Designing a minibinder against a bacterial NAD(P)-binding domain-containing protein

How can a small protein cover a surface that is both oily and positively charged? The site on this bacterial NAD(P)-binding domain-containing protein mixes leucines, tyrosines and prolines with arginines and lysines, so a partner must bury nonpolar groups while leaving charges access to water or a counter-charge.

Target sequence: MKLTIIGSTGGSGRQLVAQALARGHEVTAFARNPDKIKIDHPAFRVVKGDVRDSAEVESAVEGQDAVMFSLGAPVRSKEKLRGHGTKTVIDAMVKQGVNRLVSLSALGCGDSEPLLPLKYKYLITPLALRGVYDDHELQEAHIRESGLEWIIVRAGALTNGGLTDSYWHGMRADGRRISAKISRADVADFMLKQLVDDRYIRRMPSISY

Starting binder, a helical chain of 77 residues: SLNMMKKKLKKVNLLDILKYIQEIIEDLIEEDPEEAKEQFDDFERKLFAVVADSEKHRKQAKAFVKKMKKKIEKALQ

Co-folded model of the target and the binder:
Amino acid sequence: MKLTIIGSTGGSGRQLVAQALARGHEVTAFARNPDKIKIDHPAFRVVKGDVRDSAEVESAVEGQDAVMFSLGAPVRSKEKLRGHGTKTVIDAMVKQGVNRLVSLSALGCGDSEPLLPLKYKYLITPLALRGVYDDHELQEAHIRESGLEWIIVRAGALTNGGLTDSYWHGMRADGRRISAKISRADVADFMLKQLVDDRYIRRMPSISY
Amino acid sequence: SLNMMKKKLKKVNLLDILKYIQEIIEDLIEEDPEEAKEQFDDFERKLFAVVADSEKHRKQAKAFVKKMKKKIEKALQ
């Protein structure tokens, strides 16, 4: 498939690019700071741009089969960079006739909040992540309103572990104890599987170990 | 609220929480070190408000903050 990956220089984005190419996809990496992407591959190109710039995003999405949104590092912004960037991406996708969106969000958003361990809710989130969750809530709202074939992947806390193919995914834990952690490699694996698996179209699965 | 955070802090190991926060900040340093500094300054203020009532926790917080400020300063060079 022809893929545009937004947020391609972060840890999750780099995993998405590498794994997408390894699976035979054509990859357009869209990044604000692309200089650290050192990939020499015939199916790979990089586009420098800002996710809030409509013209740059439209150009990156044109002629593609799907868009993957993985703005990875927890960035606090008064403008809600993820939320507004997602709206720009959605508008570009609609204009360009691209329908498949796989977007990274956070475990604890929306109706996944009960899955979040209490130490996250009462300590980690208010100390360090409140802005990240607010930004992801706006992002998810825009996606839900879009009418696209979207999947929202609510990942646990991102780690630098390997690709295990051994993680829980679903809408409810059903008594399962979860760590609320997941490697960036396993996030990328799950997101790429959503390109061909219709199980979670217009759903918001959580992933965790 | 601050009081709820102080209550929950009594039930958890602060070092485990700080280890997780370190991972978050290290990811942000890699993506945008100037933003990492801004977010860490806000975190530091909140952290010391939460640990104010415990000498043990204040010492752990001070050591953590010193370590992370060095990492952020190195990345900003």

All structures and binding effects described here are computed predictions rather than measurements. Each step mutates the running best, and its mutations carry forward only if it takes the lead.

Step 1. What does L47H, in the binder's third helix, do? Result: predicted affinity falls sharply, and the starting design stays. L47 only grazes target L127, and the histidine variant cannot be placed reliably on the target. Perhaps the leucine supports the binder's own fold, since so slight a contact hardly explains the loss.

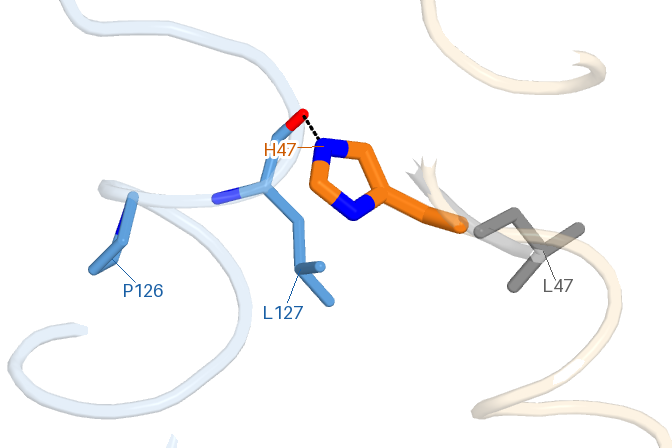
L47H near target P126 and L127, with the old side chain gray, the new one orange and target residues blue. Here and below, any dashes link polar atoms that lie close in one sampled model; only those that persist from model to model count as bonds in the text.

Step 2. How does D27W fare in the second helix? Result: it underperforms in silico and is dropped. D27 forms a salt bridge with target R184, while the tryptophan variant yields no trustworthy bound arrangement. A bulky, neutral ring presumably cannot stand in for that charge pairing.

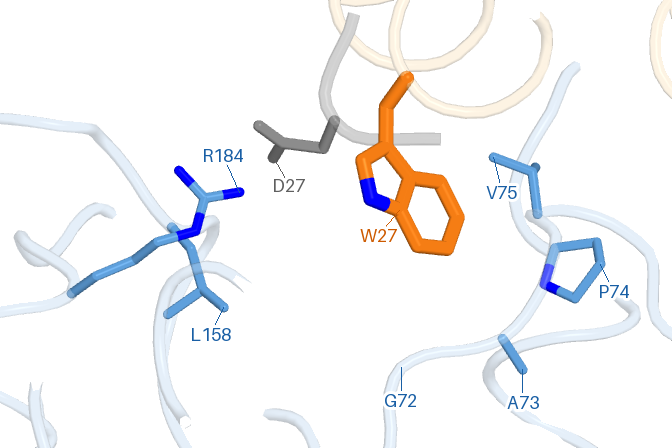
D27W among target residues including P74, V75, L158 and R184.

Step 3. What follows from K8V in the first helix? Result: the modelled interaction gets stronger, and this becomes the running best. K8 lies against target L118, K119, Y122 and L123; valine keeps only K119 and L123, and binder E35 loses its packing with target V75. Since contact shrinks, the benefit may come from removing a positive charge beside target K119.

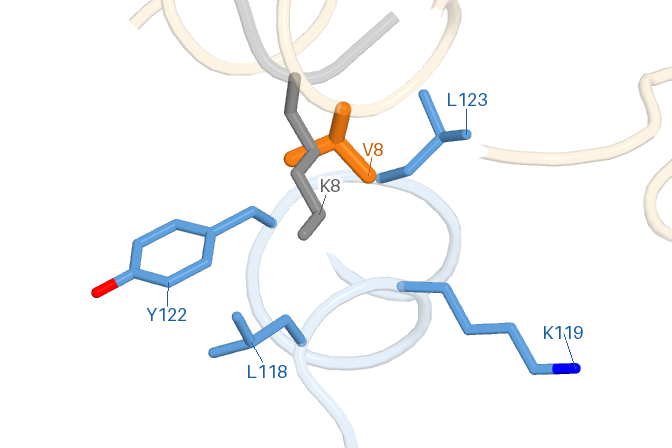
K8V beside target L118, K119, Y122 and L123.

Step 4. Does D32Q, in the loop after the second helix, matter? Result: computed binding goes down, so D32 stays. Aspartate has no persistent partner here, whereas glutamine rests against target R76, and packing shifts elsewhere. A negative charge near the target's arginines may be worth more than the added touch.

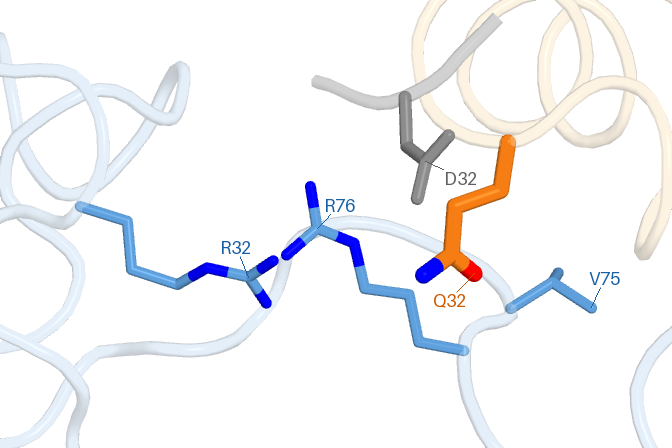
D32Q with target R32, V75 and R76.

Step 5. What about V8E together with third-helix R45E? Result: predicted affinity is about the same, and neither is kept. E8 reaches target L118 and Y122 as well as valine's partners, and hydrogen-bonds to the backbone of target K119. Position 45 has no lasting contact either way. The cost of partly burying a charge could offset the gains.

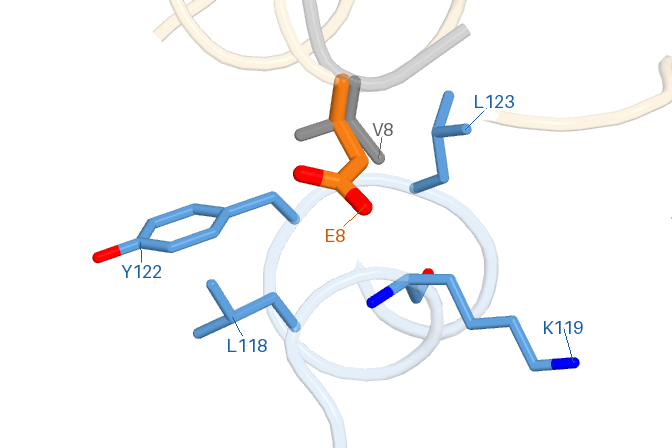
V8E against target L118, K119, Y122 and L123.

Step 6. Suppose two acids trade places, with E30D in the second helix and D32E in the loop? Result: computed binding holds level, and the running best stands. Position 30 loses a salt bridge to target R14 and a backbone hydrogen bond to target K36. In possible compensation, binder E32 and E31 pair with target R32 and K36, respectively.

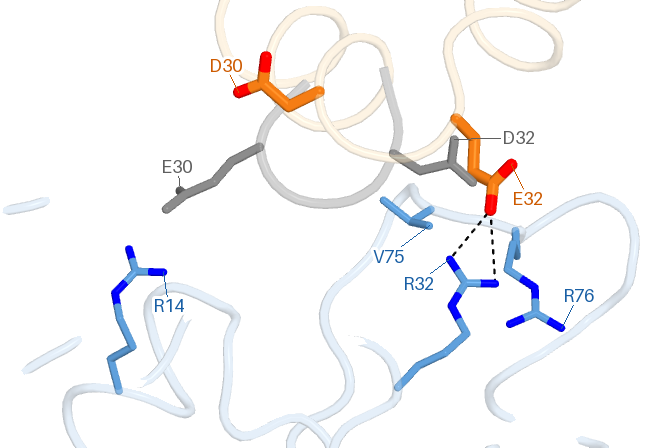
E30D and D32E with target R14, R32, V75 and R76.

Step 7. What happens when E38D shortens an acid in the third helix? Result: the modelled interaction is essentially unchanged, and E38 remains. Its salt bridge to target K78 disappears with nothing in its place, suggesting that this particular pairing contributes little.

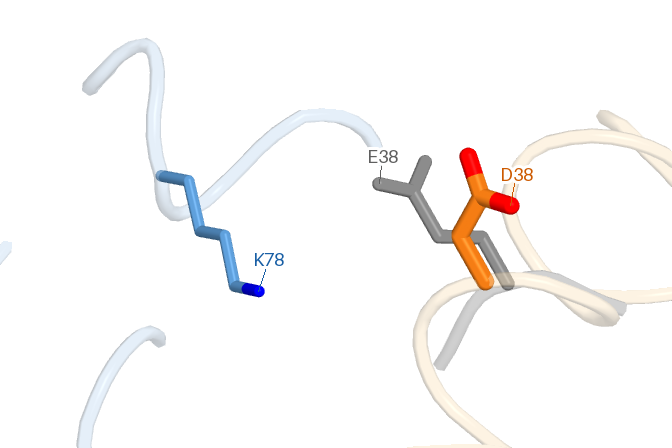
E38D near target K78.

Step 8. How do M5Y and E23V, in the first and second helices, fare together? Result: predicted affinity is much lower, and both are discarded. M5 nestles against target L123, P126 and L127; tyrosine keeps P126 but trades both leucines for Y122. Position 23 merely brushes the target, at L158 before and R184 after. Lost leucine packing is a plausible cause, though neither mutation is tested alone.

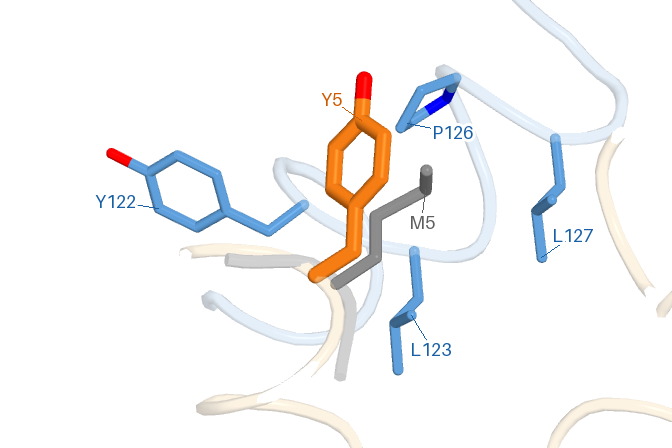
M5Y beside target Y122, L123, P126 and L127.

Step 9. What if D32Y and E38K replace two acids at once? Result: computed binding drops steeply, so both acids stay. Y32 gains packing with target R32 and P74, while position 38 exchanges its bridge to target K78 for contact with target R76. Binder I24 also loses target P74 and L129. Charge repulsion and displaced packing may both contribute.

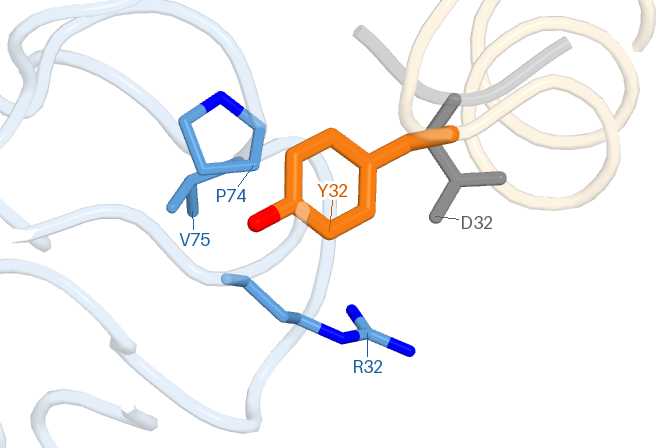
D32Y with target R32, P74 and V75.

Step 10. Does a longer side chain in the third helix, V50M, change things? Result: predicted affinity barely moves, and V50 is retained. Methionine settles onto target L123 and L127, which valine only skims. The contacts do not explain why this fuller packing earns nothing.

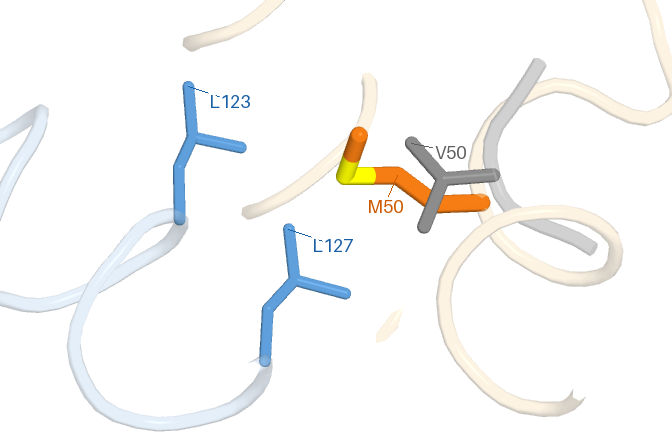
V50M next to target L123 and L127.

Step 11. What comes of pairing E30Y with third-helix E35P? Result: the modelled interaction gets weaker, and the pair is set aside. Y30 leans on target K36 but loses the hydrogen bond to it and the bridge to target R14. P35 gives up glutamate's faint contacts with target P74, R76 and S77. Lost negative charge or proline's backbone constraints could be responsible.

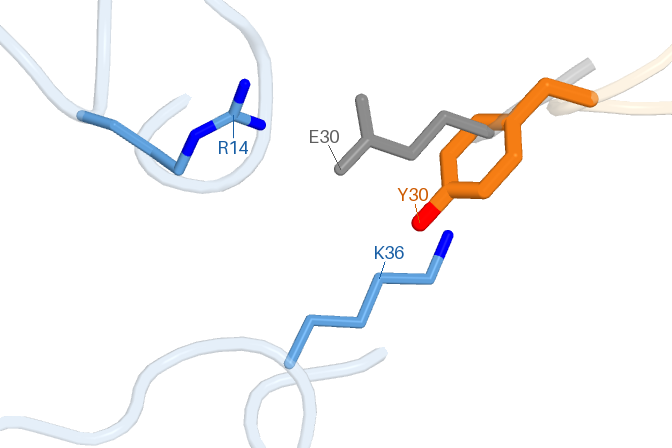
E30Y near target R14 and K36.

Step 12. And an aromatic ring at that third-helix position, E35F, on its own? Result: predicted affinity falls, leaving the running best in place. Phenylalanine packs against target R76, which glutamate barely reaches, while binder V8 loses target K119. This basic stretch of the target seems to prefer an acidic neighbor.

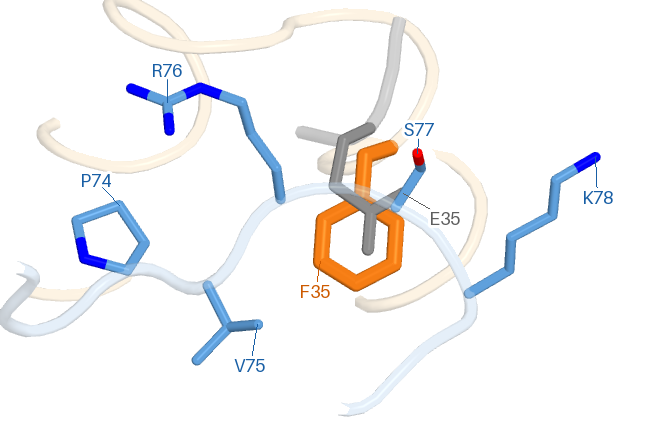
E35F along target P74, V75, R76, S77 and K78.

Step 13. What does E30D do alone? Result: it performs on a par in silico and is not adopted. The backbone hydrogen bond to target K36 survives, but the salt bridge to target R14 goes. That bridge appears dispensable, at least while the position stays acidic.

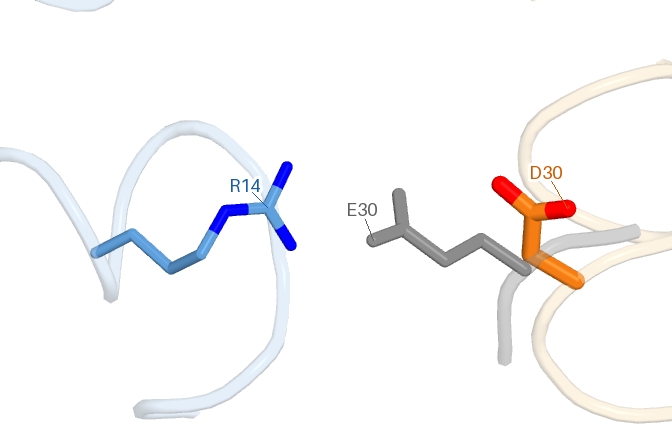
E30D near target R14.

Step 14. How about second-helix L28M combined with E35D? Result: computed binding goes up, and both mutations join the running best. L28 touches target P74 and V75, whereas M28 here touches only P74. D35 turns glutamate's glancing contacts into packing against target R76 and a hydrogen bond to its backbone. The shorter acid may fit this loop more closely, but the credit cannot be divided.

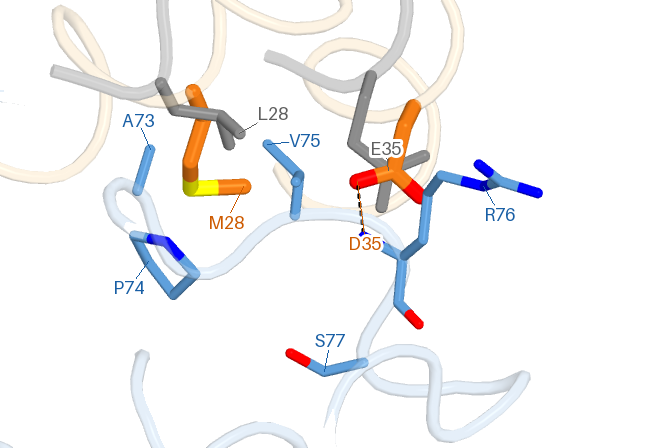
L28M and E35D with target A73, P74, V75, R76 and S77.

Step 15. Does branching matter in the first helix, with M4I? Result: predicted affinity stays roughly where it is, so M4 remains. Both side chains lie against target Y122, although binder V8 slips off target K119. Either nonpolar shape seems adequate.

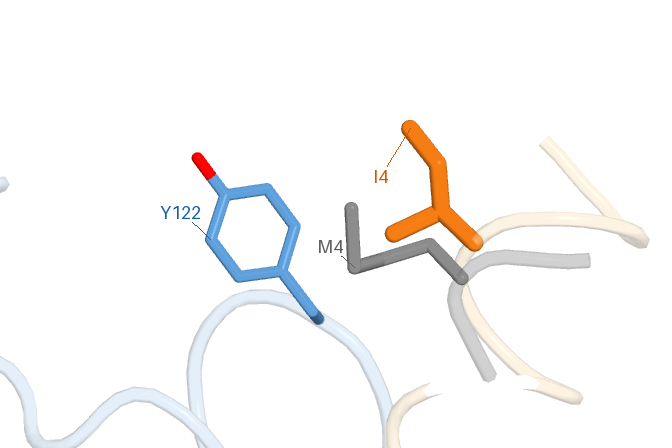
M4I beside target Y122.

Step 16. What happens when V8Y puts a ring on the first helix? Result: predicted affinity rises, giving a new running best. Tyrosine extends valine's contacts with target K119 and L123 to L118 and Y122, and hydrogen-bonds to the K119 backbone. Binder Y20 gains a hydrogen bond to target K119 too, though some second-helix packing is lost. Tyrosine plausibly offers the reach of lysine or glutamate without burying a charge.

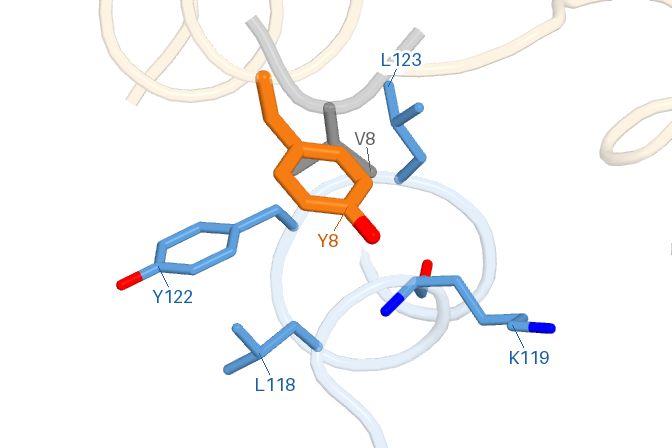
V8Y against target L118, K119, Y122 and L123.

Step 17. What if E30K reverses a charge while D35E restores the longer acid? Result: the variant underperforms in silico, and neither mutation is kept. K30 loses the bridge to target R14. Position 35 leaves target V75 and moves its hydrogen bond from the backbone of R76 to that of S77, while binder Q39 loses its bond to target P74. Either mutation could account for the decline.

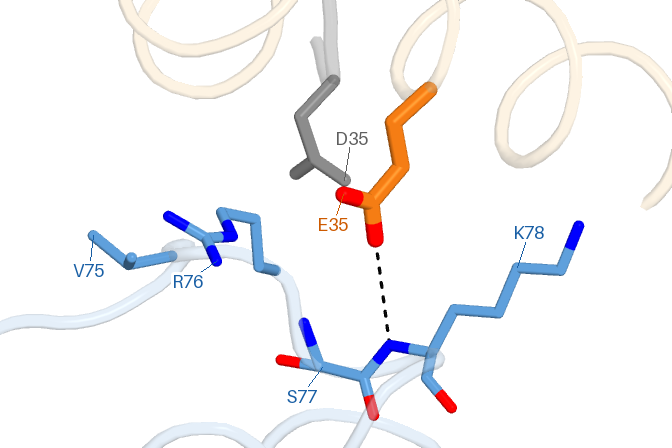
D35E with target V75, R76, S77 and K78.

Step 18. How does E30K fare alongside M28D? Result: the modelled interaction is weaker, and the running best is unchanged. The bridge to target R14 again disappears. D28 keeps target P74 but loses V75, which M28 touches in the running best, and binder E31, D32 and D35 lose that valine too. An acid may suit this nonpolar spot poorly, but its effect is not separated from the charge reversal.

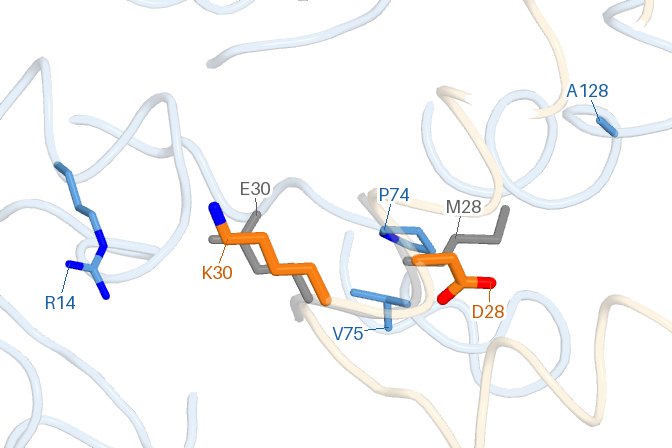
M28D and E30K with target R14, P74, V75 and A128.

The best design overall comes from step 16. It differs from the start by K8Y, L28M and E35D, and its predicted affinity is far higher, with a confidently modelled interface.

Final sequence: SLNMMKKYLKKVNLLDILKYIQEIIEDMIEEDPEDAKEQFDDFERKLFAVVADSEKHRKQAKAFVKKMKKKIEKALQ

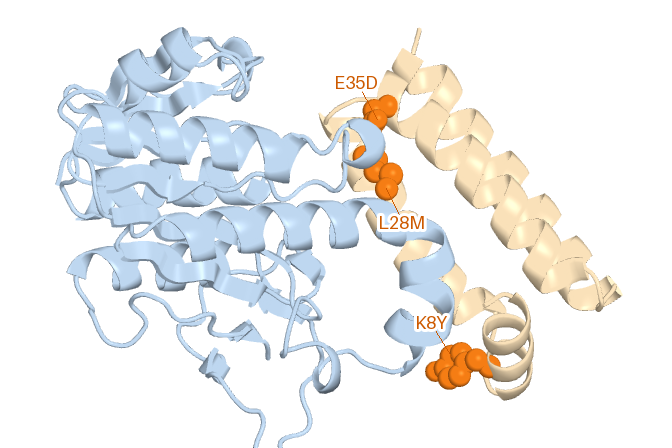
The final complex, with the target pale blue, the binder pale orange and side chains that differ from the start as orange spheres.

So what does this target want? The predictions favor nonpolar cover for its helical patch from L118 to L129, supplied by binder M4, M5, Y8, I17, Y20, I21, I24 and F43. Position 8 does best with tyrosine, which is large, neutral and able to hydrogen-bond. At the target loop around P74 to R76, they favor binder M28 and D35 as a pair, one for nonpolar packing and the other for a bond to the backbone.

Around the target's basic residues, the predictions favor acids at binder positions 27, 32 and 35, and less certainly at 30 and 38, where individual salt bridges appear expendable. They argue against lysine at 8, histidine at 47, tryptophan at 27, glutamine at 32 and phenylalanine at 35. Tyrosine at 5 or 32, aspartate at 28 and lysine at 30 or 38 are suspect, though seen only in combinations. Extra contact alone does not reliably raise predicted affinity, least of all when it costs a negative charge.